# A minibinder against a Chloroflexota URO-D domain protein

A tyrosine on one of the target's helices stood out at this site, with side chains from two binder helices gathered around it. The target was a uroporphyrinogen decarboxylase (URO-D) domain-containing protein from Chloroflexota, and the binder was an 89-residue helical minibinder with an acidic, aromatic tail. All structures and outcomes described here were computed, and none was measured in an experiment.

Target sequence: MTTITADQFIPIELVFNPNWWYQTAGVSFDKSFYFDPEARIRNDVIMRRVLHKRFGEVGMGEPDPQPRPIIGSQHVAGGFVIPALLGSEIQFEKDAAPQPLPMKLSKEQIEVFEKPDFRTAWPMNELIEQMDALEAEWGYVVGGMNTDGLLNAAYHLYGQELFLDFYTAPERVRRLLDTIGELIVDVALYLRERTGECSISVNRMVERVDATMFFHANCSVQMISPKSYRDFHLAVEQKMAARIQPYGIHHCGDNLHRVAPIYAELPLTMVDVGWGSDVTAVRQSLPNVFLNLRLNPVRMLQATPQEIAADTENLLQAAGHLENVGICCINMDYGTPDENIFAMVEVVEKYRQKRR

Starting binder sequence: SDLEEENEKRRNKIEAALKAVEEGNKEALIKILKDQDDDFIYMVYNYLKYFDKELLKKFLKILKDSGEFDDFLEEFEEFDDSDFEIFDF

Predicted starting complex, target first:
């Protein structure tokens, strides 16, 4: 089991949504953000500069960011690469993450669904050509990509029938998830080889986390029973984790404590703990896993600094021993008061000083 | 095949339960649910929660009025889905 190495006791992660970027800095998340190398490189410089101007005192951004040969995004949640490889049409917007359109495949189409060759399928064929050109010009390439999750990708293919089939036809689900899981890991390993980074979910930007860590997005696991997860989904993740390490899970649902005993059967290094989860119970089930405790982005937008400080204090107290604990707030929208972010940081700093 | 027949029977029970909720047929729904394990009830609940909140309200009202599913209702309180995202941004 790989342990997390971080520069700071209780590392902090802050992720702003595309609307925040669009309104704050004019960064558009349209198709050119992802597929125009000059636009992508320029936007990355802008984003690092903006983060430093607003939040440099808490360690974000860079005071003099330089262009770099970036292929993915360091700041973007919202995965479209895996659904697109599976055949989904993608709708790009200026102020939102790309949206895969539902394919609504039939049961018969799902039964015979085959893993694509990602090297020849869009969008990876185009991005690989760009990686080759950047490497030829710059001598290297950086950047990860969001490689999504099993249920999210399966939902884009199959629709809401997916969730009934955990009960009615679980072997159809298992076969589909196996296919998707193989693709996710194939792409993630390729990205690691080309860029030195891996799957970018939501955990890359404020405090150092191992850049090679793979994150699997399990938010949709909240939509199935723990029994269905154990009986049909867990084995697919065990196969994935056998191929790619360190293995992390992004769990944004409020039910982590219900599946944490099952997550203990994975060689899991880190988990994002969704707001509303019973943190004490999660820690009991996962005593050695790094717990990245998520604050609520809607509350970060709407609450007072005193309420945010109390939220942060409550999470840290519930976690007990803090050696394997971080704090995050993900998908923060335009209008989030800077003072609320600083209120959270101030609480973390008190705990950091107590350790000292 | 035997597997295909089993899958069809499970699907028919789900469809019957959903139809009973839609029609407000309390006796039919209760009869179906009492013959099933908690995983079936949980799956119907989650399906309605995420895909038909109006029908969820009918489902929960029937269960509450029956008085026979109080343990289930206490275990699975409504979640605030303002924090839940199928697609992480």
């Amino acid at each position: 089991m790989t342990t997390i190495t971080a520069d700071q006791f209780i590392p902090i992660e802050l992720v702003f949504n595309p609307n925040w970027w669009y309104q704050t800095a004019g960064v558009s998340f349209d198709k050119s953000f992802y597929f125009d190398p000059e636009a992508r490189i320029r936007n990355d410089v802008i984003m690092r500069r903006v983060l430093h101007k607003r939040f440099g005192e808490v360690g974000m951004g860079e005071p003099d960011p330089q262009p770099r040969p970036i292929i993915g995004s360091q700041h973007v949640a919202g995965g479209f690469v895996i659904p697109a490889l599976l055949g989904s049409e993608i709708q790009f917007e200026k102020d939102a993450a790309p949206q895969p359109l539902p394919m609504k495949l039939s049961k018969e189409q799902i039964e015979v669904f085959e893993k694509p060759d990602f090297r020849t399928a869009w969008p990876m064929n185009e991005l690989i050509e760009q990686m080759d050109a950047l490497e030829a010009e710059w001598g290297y390439v950086v950047g990860g990509m969001n490689t999504d999750g099993l249920l999210n990708a399966a939902y884009h293919l199959y629709g809401q029938e997916l969730f009934l089939d955990f009960y009615t036809a679980p072997e159809r689900v298992r076969r589909l998830l196996d296919t998707i899981g193989e693709l996710i890991v194939d792409v993630a390993l390729y990205l690691r080889e080309r860029t030195g980074e891996c799957s970018i979910s939501v955990n890359r930007m404020v405090e150092r986390v191992d850049a090679t860590m793979f994150f699997h997005a399990n938010c949709s696991v909240q939509m199935i029973s723990p029994k269905s997860y154990r009986d049909f989904h867990l084995a697919v993740e065990q196969k994935m984790a056998a191929r790619i390490q360190p293995y992390g899970i992004h769990h944004c649902g409020d039910n982590l404590h219900r599946v944490a005993p099952i997550y203990a059967e994975l060689p899991l290094t880190m988990v994002d703990v969704g707001w509303g989860s019973d943190v004490t119970a999660v820690r009991q089930s996962l005593p050695n896993v790094f717990l990245n405790l998520r604050l609520n982005p809607v509350r970060m937008l709407q609450a007072t600094p005193q309420e945010i400080a109390a939220d942060t204090e409550n999470l840290l107290q519930a976690a007990g021993h803090l050696e394997n604990v971080g704090i995050c707030c993900i998908n923060m929208d335009y209008g989030t008061p800077d003072e609320n972010i600083f209120a959270m940081v101030e609480v973390v700093e008190k705990y950091r000083q107590k350790r000292r | 095949s035997d597997l295909e027949e089993e899958n069809e029977k499970r699907r028919n029970k789900i469809e019957a339960a959903l139809k009973a909720v839609e029609e407000g047929n309390k006796e039919a729904l209760i009869k179906i649910l009492k013959d099933q394990d908690d995983d079936f009830i949980y799956m119907v609940y989650n399906y309605l929660k995420y895909f038909d909140k109006e029908l969820l309200k009918k489902f929960l009202k029937i269960l509450k009025d029956s008085g026979e599913f109080d343990d289930f209702l206490e275990e699975f309180e409504e979640f605030d889905d303002s924090d839940f995202e199928i697609f992480d941004f």

That tyrosine, target Tyr167, met binder helices 1 and 3. The far end of helix 3 lay against target Tyr155, Gln160, Phe163 and Met223, while helix 5 and the tail ran past target Arg258 toward His250. Each variant carried substitutions in the parent sequence, meaning the best binder up to that point.

## Helix 3 and the aromatic contacts

The first variant changed isoleucine 14 to leucine, tyrosine 50 to leucine, phenylalanine 51 to tryptophan and glutamate 85 to alanine. It was predicted to destabilize the complex severely. In the parent sequence, Ile14 had rested on target Leu164, Tyr167 and Thr168, and Phe51 had filled the patch around target Phe163. Tyr50 and Glu85 had hydrogen-bonded to target Gln222 and Asn331, respectively. The variant could not be placed reliably, so its contacts were unknown and no single substitution could be blamed.

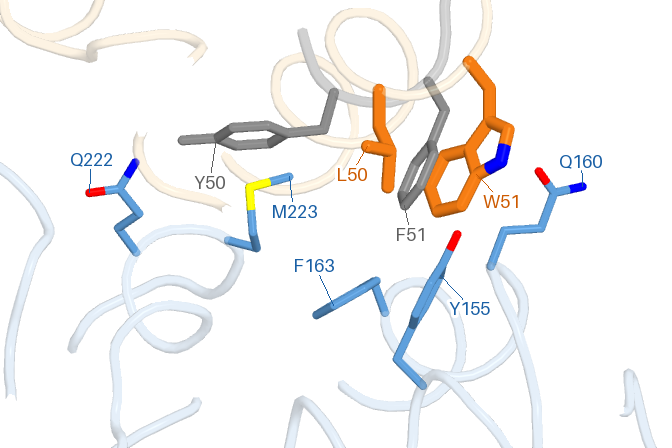
Phenylalanine 51 to tryptophan and tyrosine 50 to leucine near target Tyr155, Phe163, Gln222 and Met223, with old side chains in gray, new ones in orange and target residues in blue. The close-ups each come from a single predicted structure, whose polar contacts are dashed; the text follows the consensus of the predictions, so the two can differ.

Changing phenylalanine 79 to tryptophan left predicted binding about the same, and the substitution was not kept. The old ring lay against target Asp254, whereas the indole lay against Arg258. Binder Phe76 lost its own contact with that arginine, and Tyr50 lost its hydrogen bond to target Gln222, so gains and losses may have cancelled.

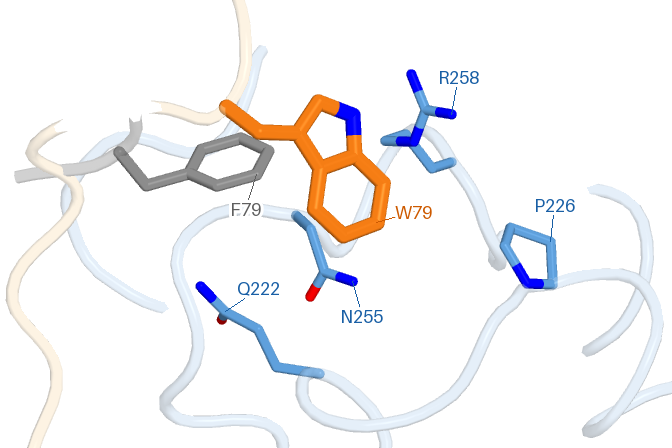
Phenylalanine 79 to tryptophan near target Asn255 and Arg258, with the old binder laid onto the new pose.

On its own, phenylalanine 51 to tyrosine was predicted to diminish binding sharply. Phe51 had nestled among target Tyr155, Gln160, Phe163 and Met223, and no trustworthy pose emerged for its replacement. Since tyrosine adds only a hydroxyl, this largely nonpolar patch probably lacked either the room or a hydrogen-bonding partner for it.

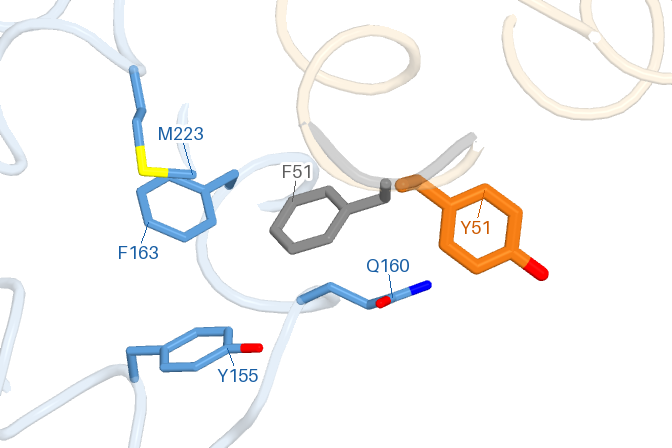
Phenylalanine 51 to tyrosine among target Tyr155, Gln160, Phe163 and Met223, with the variant laid onto the earlier design's pose.

The substitution of methionine 43 to isoleucine was predicted to stabilize the complex, and this variant became the parent sequence. Both side chains touched target Tyr167. Elsewhere, binder Asp39 gained a hydrogen bond to target Ser228, while Phe87 and Phe89 reached target Ser220 and Val202, respectively. A shorter, less flexible hydrophobic side chain may have let helix 3 seat more closely.

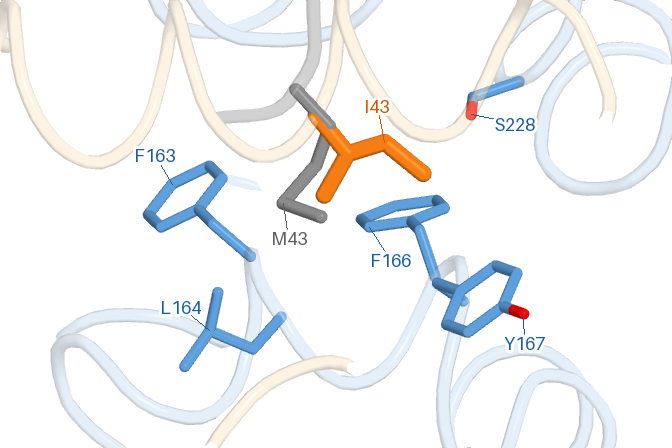
Methionine 43 to isoleucine beside target Leu164, Phe166 and Tyr167.

## The polar rim and the tail

The next variant combined arginine 11 to glutamate, aspartate 39 to glutamate, phenylalanine 40 to histidine and aspartate 88 to asparagine. Together they were predicted to diminish binding. Position 11 traded a salt bridge with target Glu161 for one with Lys107, and Glu39 preserved the hydrogen bonds to target Ser225 and Ser228. His40 still met target Tyr167, while position 88 exchanged a salt bridge to target Arg294 for a backbone hydrogen bond to target Gly78. The more polar ring at 40 or the lost charge at 88 could have been responsible.

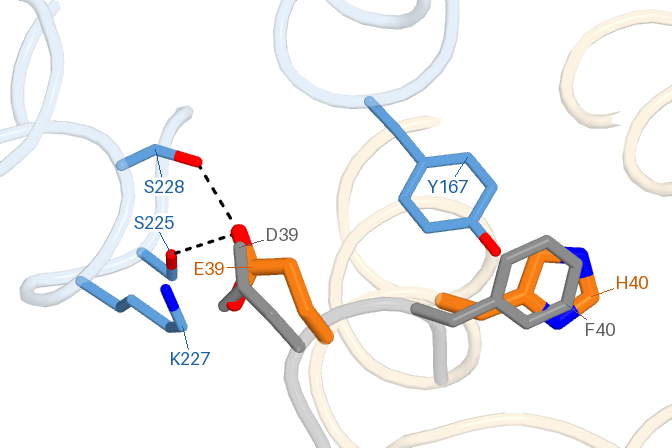
Aspartate 39 to glutamate and phenylalanine 40 to histidine near target Tyr167, Ser225, Lys227 and Ser228.

Phenylalanine 51 to leucine, glutamate 75 to methionine, phenylalanine 79 to tyrosine and phenylalanine 89 to tryptophan were jointly predicted to destabilize the complex greatly. Leu51 only grazed target Gln160, giving up the rest of the patch. Met75 touched target Arg258 without the former salt bridge, and Tyr79 slipped off that arginine. Trp89 moved from the surface around target Val202 and His250 to target Ala77 and Asn152. The result fitted a need for phenylalanine at 51, though the other substitutions may have contributed.

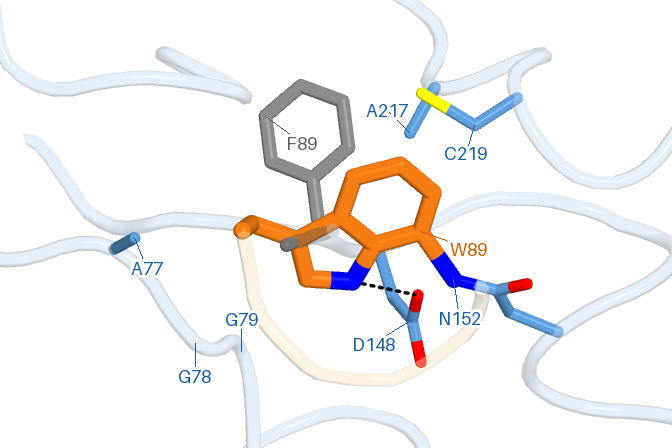
Phenylalanine 89 to tryptophan near target Ala77, Asn152, Ala217 and Cys219.

Another variant carried isoleucine 32 to threonine, aspartate 39 to glutamate, asparagine 46 to leucine and phenylalanine 59 to leucine. It was predicted to boost binding and became the parent sequence. Leu46 lay on target Ile224 and Ser225, whereas asparagine had touched Met223, and Glu39 kept the hydrogen bonds to the target serines. Positions 32 and 59 had no lasting target contact before or after, and the tail lost some packing. A nonpolar side chain beside target Ile224 was a plausible benefit, but it was not tested alone.

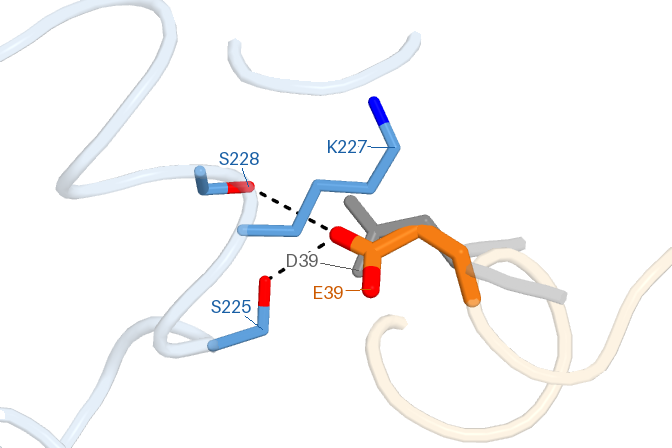
Aspartate 39 to glutamate beside target Ser225, Lys227 and Ser228.

## Helices 1 and 3 along the target surface

Arginine 11 to histidine, phenylalanine 40 to isoleucine, phenylalanine 79 to glutamine and glutamate 85 to glycine were, as a set, predicted to diminish binding. His11 and Ile40 retained the contacts with target Thr168 and Tyr167, respectively. Gln79 merely brushed target Arg258, where the ring had packed, and Gly85 lost a faint contact with target Cys252. Removing the aromatic ring at 40 or loosening the tail with glycine might explain the decline.

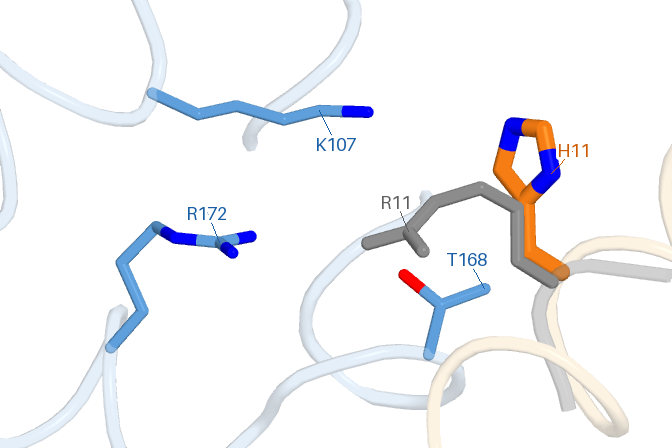
Arginine 11 to histidine near target Lys107, Thr168 and Arg172.

A variant with leucine 3 to serine, arginine 10 to serine, isoleucine 14 to phenylalanine and tyrosine 47 to histidine was predicted to destabilize the complex. Ser3 no longer reached target Glu171, although Ser10 still touched target Tyr167 and Thr168. Phe14 lost both of those residues and kept only target Leu164. His47 gave up the tyrosine's hydrogen bond to target Gln160 and its packing against Leu164. The cost probably came from thinner coverage of this target helix.

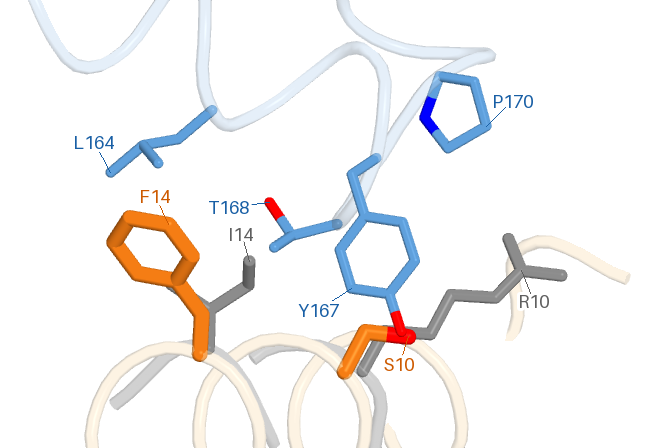
Arginine 10 to serine and isoleucine 14 to phenylalanine beside target Leu164, Tyr167 and Thr168.

Leucine 46 to phenylalanine made no clear difference to predicted binding, so the parent sequence stood. The ring added target Met223 to the existing contacts with Ile224 and Ser225. Binder Ile43 also reached target Phe166, and Tyr50 bonded to the backbone of target Gln222, while Tyr42 left target Pro226. The position evidently had room for a ring, but the added contacts brought no net gain.

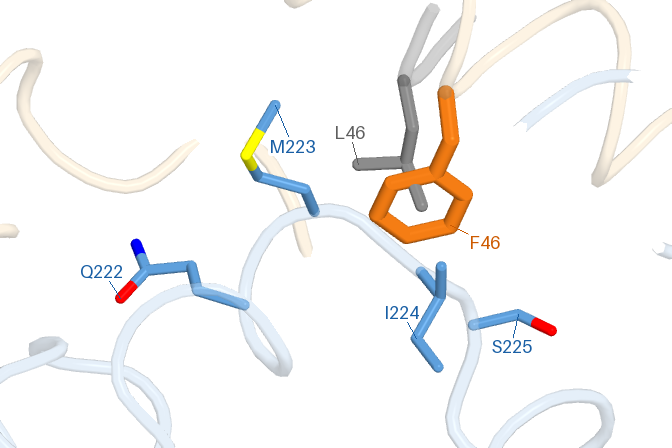
Leucine 46 to phenylalanine against target Met223, Ile224 and Ser225.

Arginine 10 to tyrosine came with arginine 11 to methionine, phenylalanine 79 to aspartate and serine 82 to threonine. The combination was predicted to diminish binding. Positions 10 and 11 kept their packing, and Met11 removed a positive charge from beside target Lys107. Asp79 lost target Arg258, while Thr82 picked up target Asp254. Binder Asn7 and Ile14 came away from target Ala169 and Tyr167, respectively, suggesting that helix 1 sat less well without its arginines.

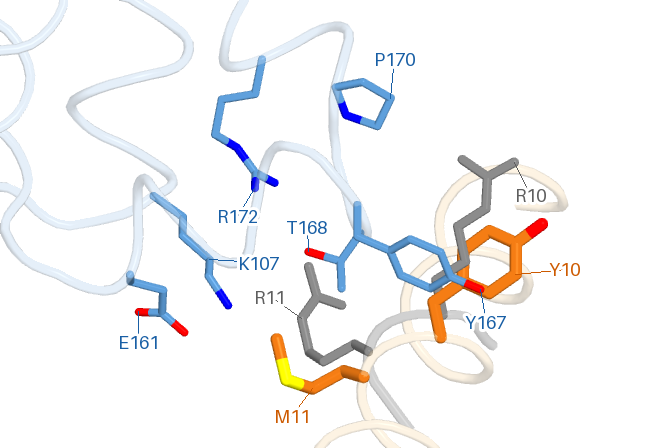
Arginine 10 to tyrosine and arginine 11 to methionine near target Lys107, Glu161, Tyr167 and Thr168.

## The margins of the interface

With aspartate 81 to glycine, the predicted stability of the complex was essentially unchanged. Neither residue made a persistent target contact, which suggested that this tail side chain mattered little. The parent sequence kept its aspartate.

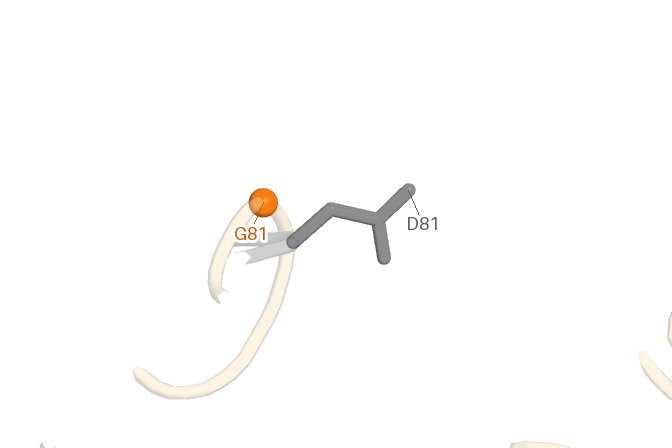
Aspartate 81 to glycine, with no target residue close enough to be drawn.

Valine 44 to isoleucine was about neutral for predicted binding and was not carried forward. This helix 3 position stayed off the target in both forms. Distant binder Phe89 gained contacts with target Asn146 and His250, without evident benefit.

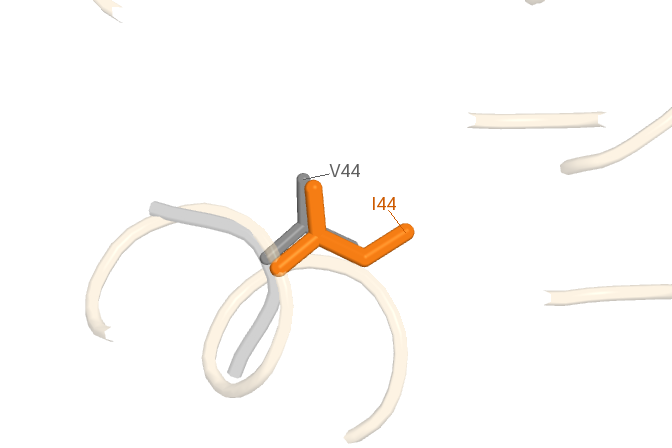
Valine 44 to isoleucine, with no target residue near enough to appear.

Changing leucine 18 to lysine was predicted to destabilize the complex. The leucine had only skimmed target Leu164, and the lysine made no regular contact. So small a loss hardly explained the outcome, although a charge beside the hydrophobic interface may have been unfavorable.

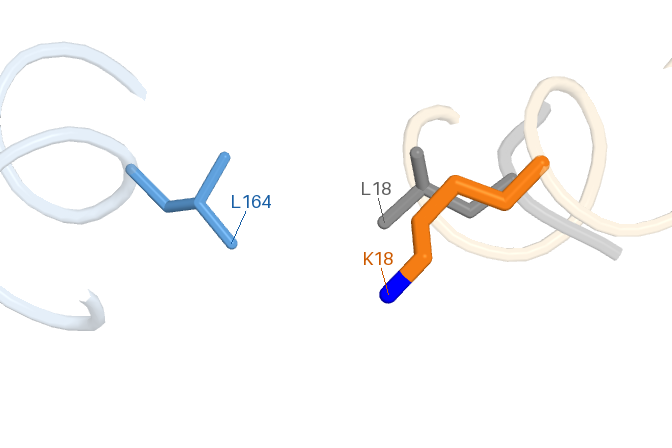
Leucine 18 to lysine near target Leu164.

## The surroundings of target Tyr167 and the binder tail

Leucine 3 to tyrosine, isoleucine 43 to phenylalanine, aspartate 80 to threonine and aspartate 83 to alanine were together predicted to diminish binding. Tyr3 lost target Glu171, Thr80 came faintly into contact with target Asp254, and position 83 remained free. Phe43 spread beyond target Tyr167 to Leu164 and Phe166, while binder Tyr42 lost target Pro226. The larger ring may have wedged helix 3 outward, but its effect could not be separated from the others.

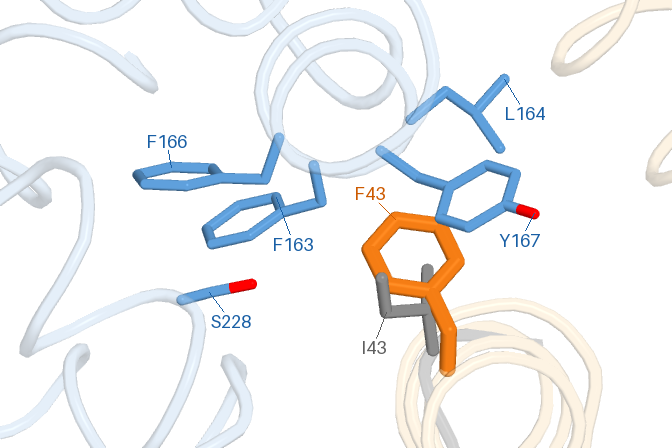
Isoleucine 43 to phenylalanine among target Leu164, Phe166 and Tyr167.

Glutamine 36 to methionine, leucine 46 to phenylalanine, phenylalanine 79 to aspartate and phenylalanine 89 to asparagine were jointly predicted to boost binding, and all were kept. Met36 settled against target Tyr167, which glutamine had only grazed. Binder Asp37 and Glu39 also closed on that ring, with Asp37 adding a hydrogen bond. Phe46 extended to target Met223, Asp79 left target Arg258, and Asn89, like the phenylalanine before it, made only glancing contacts.

Tighter enclosure of target Tyr167 was a reasonable explanation, though no variant isolated it. The substitution at 46 had been neutral alone, and the one at 79 had appeared in an unfavorable combination.

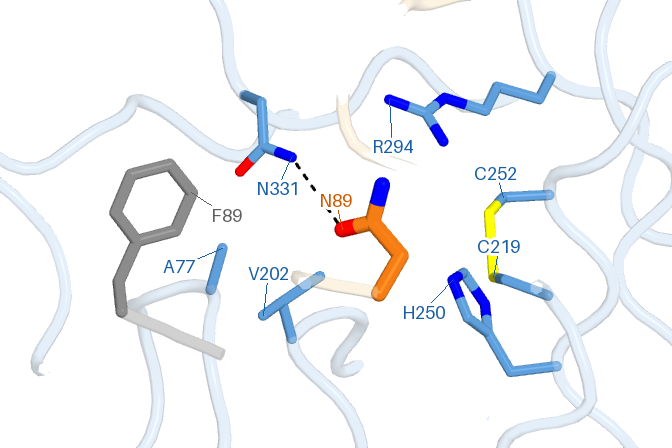
Phenylalanine 89 to asparagine near target Ala77, Val202, His250 and Asn331, with the old binder laid onto the new pose.

## The whole interface

This last variant was the best overall and was predicted to stabilize the complex greatly relative to the start. It differed from the starting binder at Thr32, Met36, Glu39, Ile43, Phe46, Leu59, Asp79 and Asn89.

Final binder sequence: SDLEEENEKRRNKIEAALKAVEEGNKEALIKTLKDMDDEFIYIVYFYLKYFDKELLKKLLKILKDSGEFDDFLEEFEEDDDSDFEIFDN

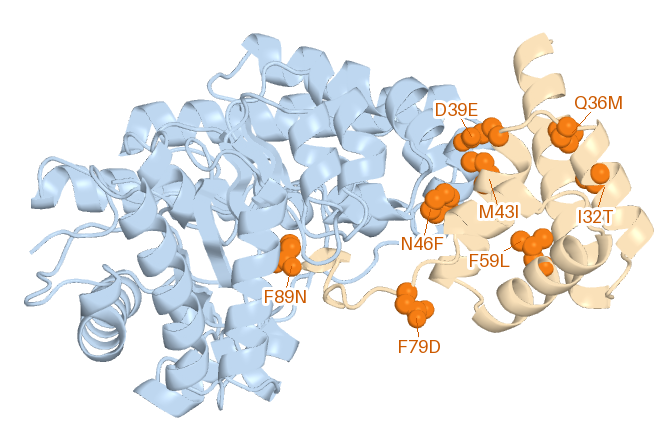
The whole final complex, with the target in pale blue, the binder in pale orange and the side chains that differ from the start as orange spheres.

The predictions favored a binder that enclosed target Tyr167 with nonpolar side chains at 14, 36, 40 and 43, edged by hydrogen bonds from Arg10 and Asp37. Compact, branched isoleucine at 43 was the only substitution predicted to help on its own. Around this core, the best design used an acidic residue at 39 for target Ser225 and Ser228, a hydrophobic residue at 46 for target Ile224, and tyrosine at 47 for target Gln160. Binder Arg11 paired with target Glu161 and Asp165.

The clearest preference was for phenylalanine at 51, against target Tyr155, Phe163 and Met223, since every variant that replaced it fared far worse. The predictions also argued against lysine at 18 and, less directly because the substitutions came in groups, against replacing Arg10, Arg11, Ile14, Phe40 or Tyr47, or placing phenylalanine at 43. The tail's contacts shifted between variants, and the best design needed no aromatic ring at 79 or 89.